Shaping a helical minibinder against a periplasmic heavy metal sensor

A protein surface that mixes acidic, basic and nonpolar side chains poses a chemical problem: a binder must displace water from all of them and offer something suitable in return. The site considered here, formed by helices and loops of a periplasmic heavy metal sensor from Pseudomonadota, is such a surface.

The target sequence: MHAFLALCLLLFCATDAPAQSPYAGEEQRRIKSLSPERIEALEAGHGLGYAKAAELNGYPGPRHVLDLADELSLSERQRARTQALFESMQARASELGRELIAAEAELDRAFAERKITSKRLGELLADSARIEGELRRVHLQAHLDQVEMLDEAQVAEYLRLRGYGKQAGAHSHQHQH

The starting design, a minibinder of 68 residues: MTPEELRKTVREIREDIAKAERALARIEEIAGDPGKRDELLELVEMVDGYLKDAKYKNKQAYNALLAQ

In silico complex, binder last:
Amino acid sequence: MHAFLALCLLLFCATDAPAQSPYAGEEQRRIKSLSPERIEALEAGHGLGYAKAAELNGYPGPRHVLDLADELSLSERQRARTQALFESMQARASELGRELIAAEAELDRAFAERKITSKRLGELLADSARIEGELRRVHLQAHLDQVEMLDEAQVAEYLRLRGYGKQAGAHSHQHQH
Amino acid sequence: MTPEELRKTVREIREDIAKAERALARIEEIAGDPGKRDELLELVEMVDGYLKDAKYKNKQAYNALLAQ
Repeated sequence: MHAFLALCLLLFCATDAPAQSPYAGEEQRRIKSLSPERIEALEAGHGLGYAKAAELNGYPGPRHVLDLADELSLSERQRARTQALFESMQARASELGRELIAAEAELDRAFAERKITSKRLGELLADSARIEGELRRVHLQAHLDQVEMLDEAQVAEYLRLRGYGKQAGAHSHQHQH
Repeated sequence: MTPEELRKTVREIREDIAKAERALARIEEIAGDPGKRDELLELVEMVDGYLKDAKYKNKQAYNALLAQ
């Protein structure tokens, strides 16, 4: 009895094959290419890594600048402008996020209905690429606008507080990239 | 800030918290799967975003009440 049960457990565990698709289970999604969590984040206007090129190269963003407003000694005018920038960026990002979701849903539907052609695929991909490029632009532009609102000392303090440059070797080269 | 505006803000904060909770639940579900590392990183960033959204809205409500 115990030896048979132990053997069955080992055989059962061994059937969890490494050849299982990393996509297994995702075929049950409403839009197979987008997790429910990513859909919610797009609708919320979250950055989702879209502004990393700015953030990691010394261009602060409005969300984190607001978080650090006291530490950065933001003036009343800087706070108001940063708040307006953040709200405008997030609202536009949310609008484009919904458009991107709709574009991905259309691509999913085209494959699900087996009506996709090479021509239609190209049209759908051009549409989603345009929308995603606009979404990335909204986030990156907010960083460009934000940095113009801060003085050099505030930007330097932001970078310090965010931990950028701590892992730089003996030669800090990051500010020149 | 009117009572209606405050109730709306509180509902929005609660929605942010609920989204963070769902993302945390997904993290717990896949935490032991080494093939899901990129998804885990993305989920942690999503949780951070929702918590910051909630904190921001709460700060806005506090400042508005303080100014009355």

Every structure here is predicted, and every verdict on binding is computed from those structures rather than measured. Each candidate in this ranked series makes one substitution in the binder and is compared with the best design so far.

What does histidine in place of Leu43 do to the binder? The starting design cannot be placed reliably on the target, so this leucine in the second helix has no assignable partners. The substitution is predicted to be damaging, and leucine stays. The candidate's placement is also uncertain, so contacts cannot explain the result.

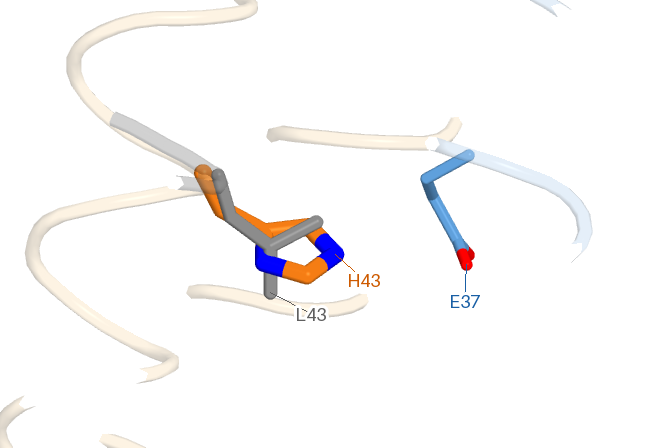
Histidine in place of Leu43 is shown near target Glu37, with the old side chain gray, the new one orange and the target residue blue. The close-ups each come from a single predicted structure, whose polar contacts are dashed; the text counts only contacts that most of the models share.

How does serine in place of Asp53 fare? This aspartate, further along the second helix, likewise has no dependable contacts. The prediction is that the change is damaging, so aspartate remains. Serine is shorter and uncharged, but without a trustworthy complex neither difference can be tied to the outcome.

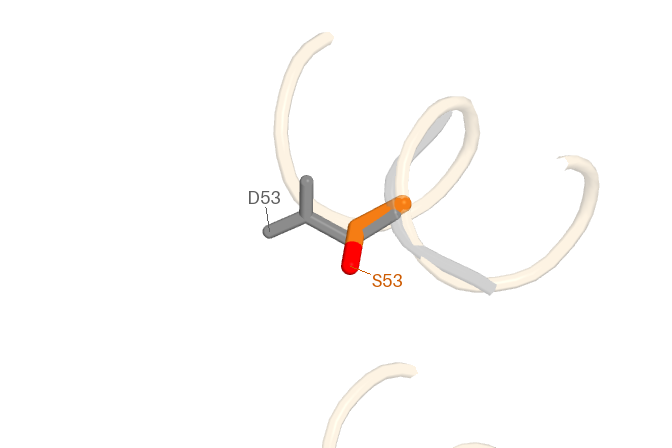
Serine in place of Asp53 is shown with the old binder overlaid on the new pose and no target residue near enough to draw.

What follows from threonine in place of Tyr56? The partners of this second-helix tyrosine are also unresolved. Threonine is predicted to be damaging and is set aside. Its branched side chain generally suits helices poorly, though the uncertain model offers no explanation at the interface.

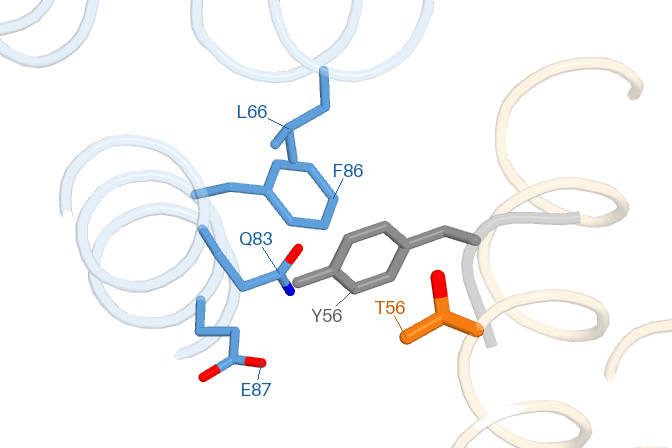
Threonine in place of Tyr56 appears with target Leu66, Gln83, Phe86 and Glu87.

What about isoleucine in place of Met46? The methionine sits in the second helix, again without assignable contacts. This substitution is predicted to be strongly advantageous, and the candidate becomes the best design so far. The binder now takes a defined position, with Ile46 resting against target Glu37, Ala41 and Leu48. A compact, less flexible hydrocarbon probably fits this patch better than methionine does.

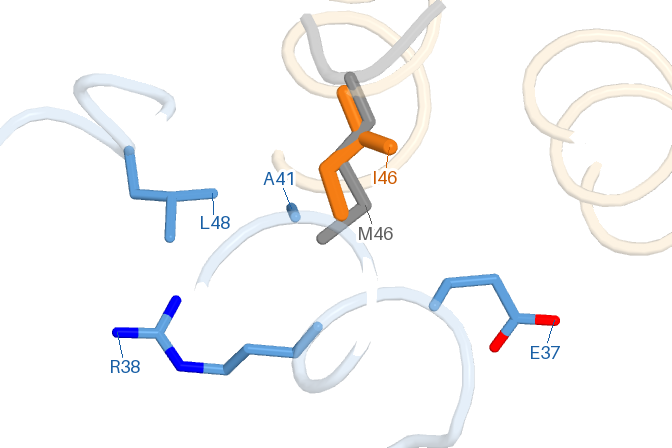
Isoleucine in place of Met46 appears with target Glu37, Arg38, Ala41 and Leu48.

With Ile46 carried forward, what does glutamate in place of Tyr56 do? The tyrosine lies against target Leu66 and Phe86 and hydrogen bonds to Glu87. Glutamate is predicted to be damaging and is not kept. It only grazes target Gln83. Elsewhere, the salt bridge to target Asp67 passes from binder Lys55 to Lys52, and binder Gln60 loses its hydrogen bond to target Gln83. Losing the ring's packing is a likely cause.

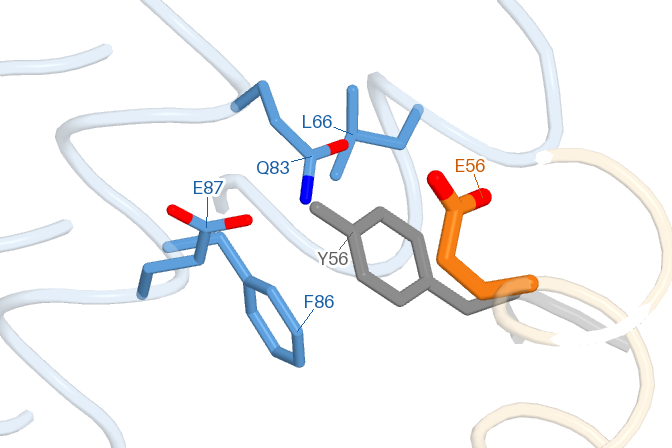
Glutamate in place of Tyr56 is drawn beside target Leu66, Gln83, Phe86 and Glu87.

How does phenylalanine in place of Tyr50 compare? This second-helix tyrosine hydrogen bonds to the backbone of target Glu40 and Ala41 and leans on Ala44 and His46. Removing its hydroxyl is predicted to be advantageous, and Phe50 is carried forward. The ring now nestles against all of those residues, suggesting that the patch prefers a plain nonpolar face to a hydroxyl that must shed water. Other shifts may contribute: binder Lys19 reaches target Glu40, binder Lys52 trades packing against target His64 for a salt bridge with Asp67, and binder Glu39 no longer sits near the like charge of target Glu37. Binder Glu42 also stops packing against target Arg38.

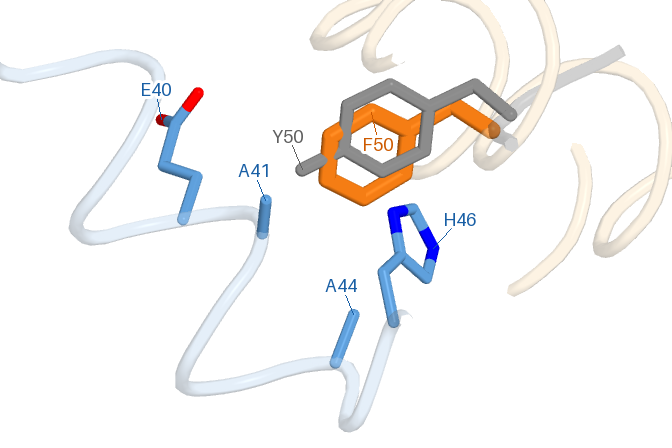
Phenylalanine in place of Tyr50 appears with target Glu40, Ala41, Ala44 and His46.

What happens with isoleucine in place of Arg26? From the first helix, the arginine lies against target Glu37. The change is predicted to be damaging, so arginine stays. Isoleucine touches the same residue, and contacts alone do not explain the difference. A long, positive side chain may suit this acidic neighbor better.

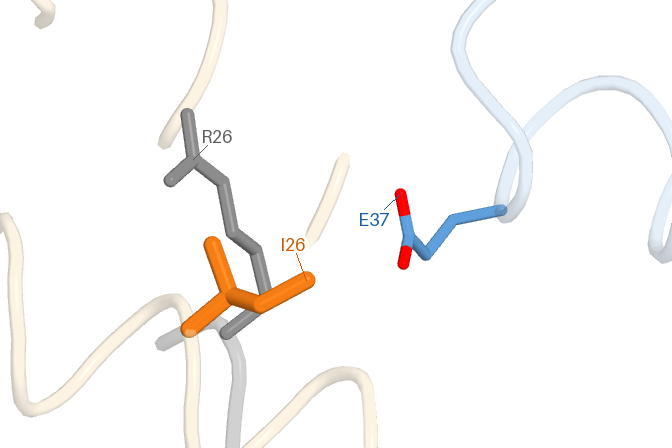
Isoleucine in place of Arg26 is drawn beside target Glu37.

What is the effect of arginine in place of Lys52? This second-helix lysine rests on target Arg63, hydrogen bonds to His64 and forms a salt bridge with Asp67. Arginine is predicted to be tolerated, with no clear change, and is not adopted. It keeps the salt bridge and lies against target Arg63 and His64, but brings its charge near Arg63 and Arg162. Attraction and repulsion may roughly cancel.

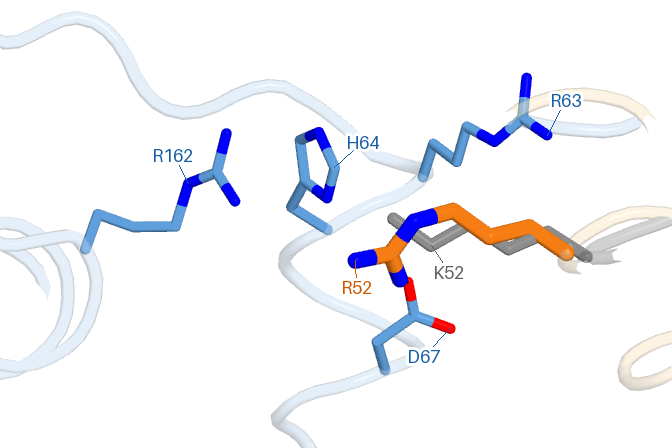
Arginine in place of Lys52 appears with target Arg63, His64, Asp67 and Arg162.

And aspartate in place of Lys52? This reverses the charge facing the lysine's partners, target Arg63, His64 and Asp67. The reversal is predicted to be tolerated, leaving the best design so far unchanged. Aspartate still touches target Arg63 but sits near the like charge of Asp67. With both signs present on the target here, neither charge seems to offer the binder a net benefit.

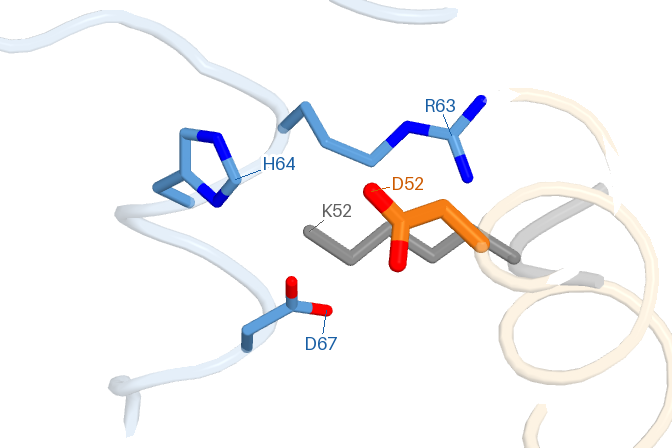
Aspartate in place of Lys52 appears with target Arg63, His64 and Asp67.

How does lysine in place of Arg26 fare? The arginine's partner is target Glu37. Lysine is predicted to be tolerated, an essentially even exchange, and arginine is retained. Contact with target Glu37 persists. Set beside isoleucine, this suggests that positive charge or flexible length matters more than the particular end group.

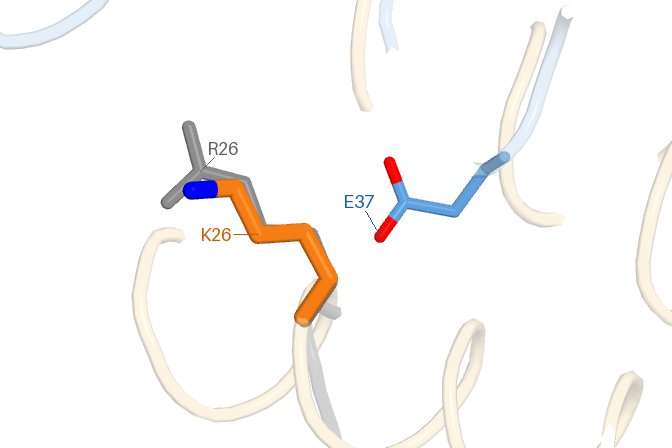
Lysine in place of Arg26 is drawn beside target Glu37.

What does asparagine in place of Asp53 do? The aspartate hydrogen bonds to target His46 and Gln90 and forms a salt bridge with Arg63. This substitution is predicted to be severely damaging and is dropped. Asparagine merely brushes target His46, Phe86 and Gln90, and binder Lys36 loses its hydrogen bond to the backbone of target Pro22. Since the two side chains are similar in size, the charged carboxylate is probably what holds this polar network together.

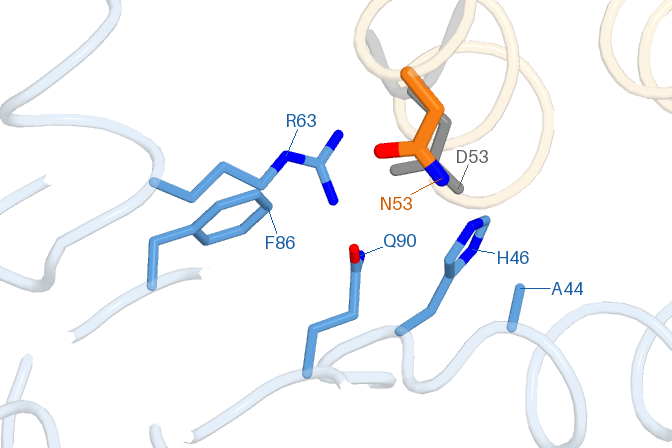
Asparagine in place of Asp53 appears with target Ala44, His46, Arg63, Phe86 and Gln90.

What comes of leucine in place of Lys52? The lysine touches target Arg63 and makes polar bonds to His64 and Asp67. Leucine is predicted to be advantageous and joins Ile46 and Phe50 in the best design so far. It lies against target Arg63 and Asp67, while binder Lys55 takes over the salt bridge to Asp67. As lysine, arginine and aspartate fare alike, the gain plausibly comes from uncharged packing here, with a neighbor supplying the ion pair.

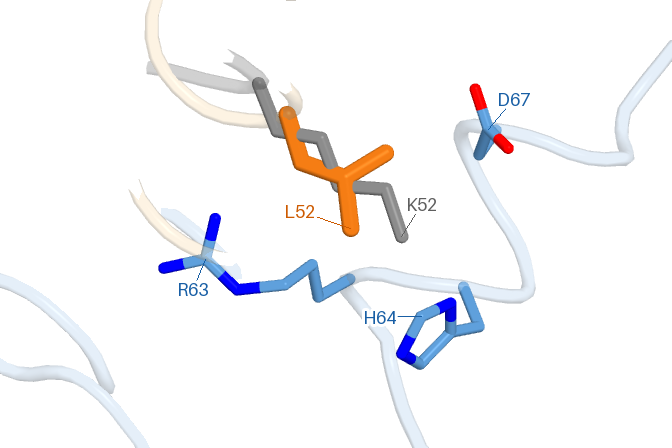
Leucine in place of Lys52 appears with target Arg63, His64 and Asp67.

What about asparagine in place of Ala23? This first-helix alanine only skims target Glu37. A damaging effect is predicted, and alanine stays. Asparagine makes fuller contact with target Glu37, but binder Lys19 and Phe50 lose their packing against target Glu40 and Ala41, respectively, and binder Glu39 comes near the like charge of target Glu37. The extra bulk may nudge the helices out of their fit.

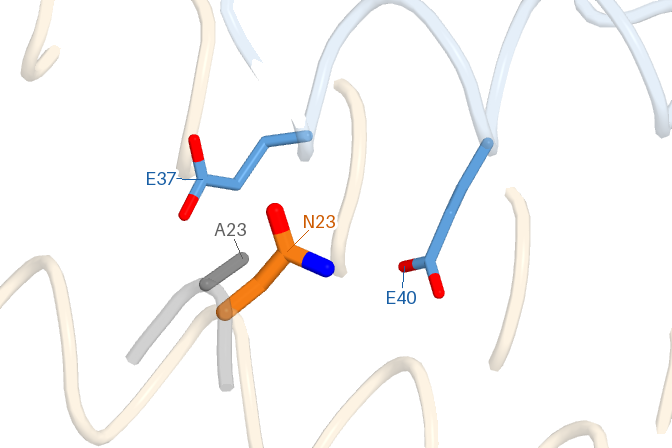
Asparagine in place of Ala23 is drawn beside target Glu37 and Glu40.

How does aspartate in place of Glu45 compare? This second-helix glutamate has no consistent partner on the target. The shorter acid is predicted to be tolerated, making little difference, and is not carried forward. It just brushes target Leu48, so the position probably contributes little with either acid.

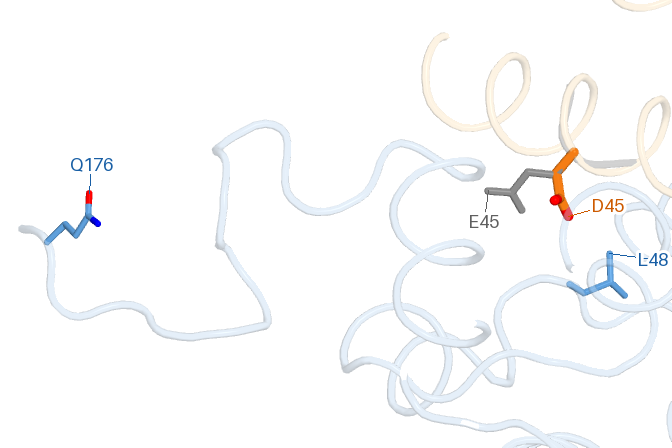
Aspartate in place of Glu45 appears with target Leu48 and Gln176.

What happens with asparagine in place of Phe50? The ring covers target Glu40, Ala41, Ala44 and His46. Replacing it is predicted to be damaging, so phenylalanine remains. Of those partners asparagine keeps only His46, although binder Tyr56 gains a hydrogen bond to target Gln83. A small amide apparently cannot cover the patch as a nonpolar ring does.

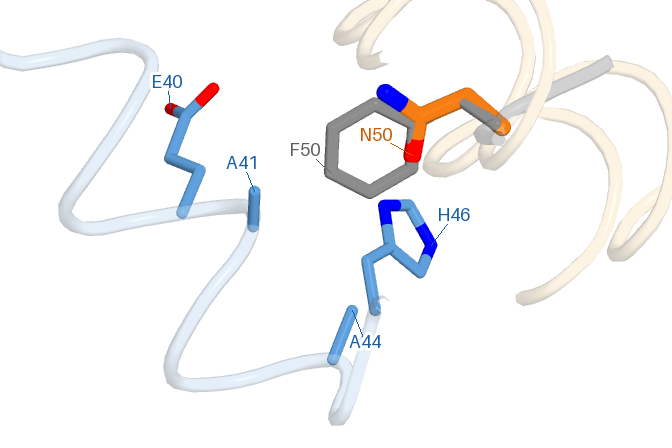
Asparagine in place of Phe50 appears with target Glu40, Ala41, Ala44 and His46.

What does glutamate in place of Tyr56 do now that the binder carries Phe50 and Leu52? Here the tyrosine lies against target Leu66, Gln83, Phe86 and Glu87, and hydrogen bonds to Glu87. Glutamate is again predicted to be damaging, and tyrosine stays. Only glancing contact with target Leu66 and Gln83 remains. Together with the threonine result, this points to a need for the large ring, and an acid may also be unwelcome near target Glu87.

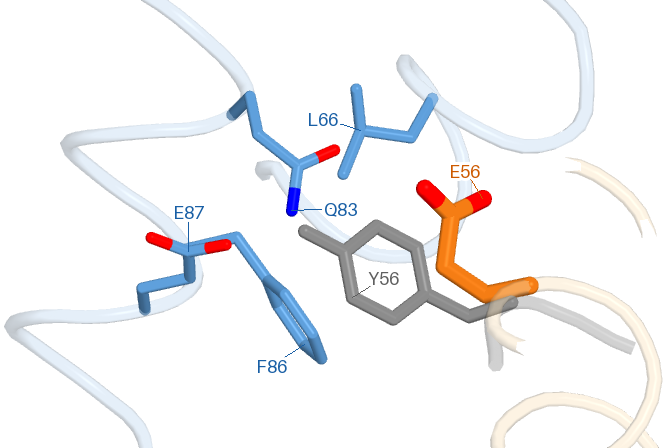
Glutamate in place of Tyr56 is shown among target Leu66, Gln83, Phe86 and Glu87.

The best design overall has isoleucine in place of Met46, phenylalanine in place of Tyr50 and leucine in place of Lys52. Its predicted binding is far better than that of the start, and its interface is modelled with confidence.

Its sequence: MTPEELRKTVREIREDIAKAERALARIEEIAGDPGKRDELLELVEIVDGFLLDAKYKNKQAYNALLAQ

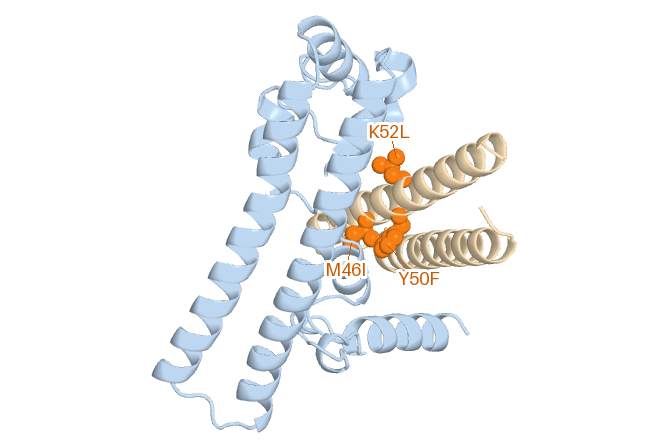
The whole final complex shows the target in pale blue, the binder in pale orange and the side chains that differ from the start as orange spheres.

For this target, the predictions favor an interface carried by the binder's second helix. They favor a compact hydrocarbon at position 46 against target Ala41 and Leu48, a nonpolar ring at 50 over target Ala44 and His46, and leucine at 52, with binder Lys55 pairing with target Asp67. Position 53 is best served by a carboxylate facing target His46, Arg63 and Gln90, and position 56 by tyrosine reaching target Leu66, Phe86 and Glu87.

On the binder's first helix, the predictions favor a small residue at 23 and arginine or lysine at 26, both beside target Glu37. Modelled salt bridges from binder Arg22 to target Glu40 and from binder Glu42 to target Arg38 also line the interface, though no candidate tests them. The predictions argue against smaller polar replacements for the rings at 50 and 56, neutralizing 53, asparagine at 23, isoleucine at 26 and, on less secure structural grounds, histidine at 43.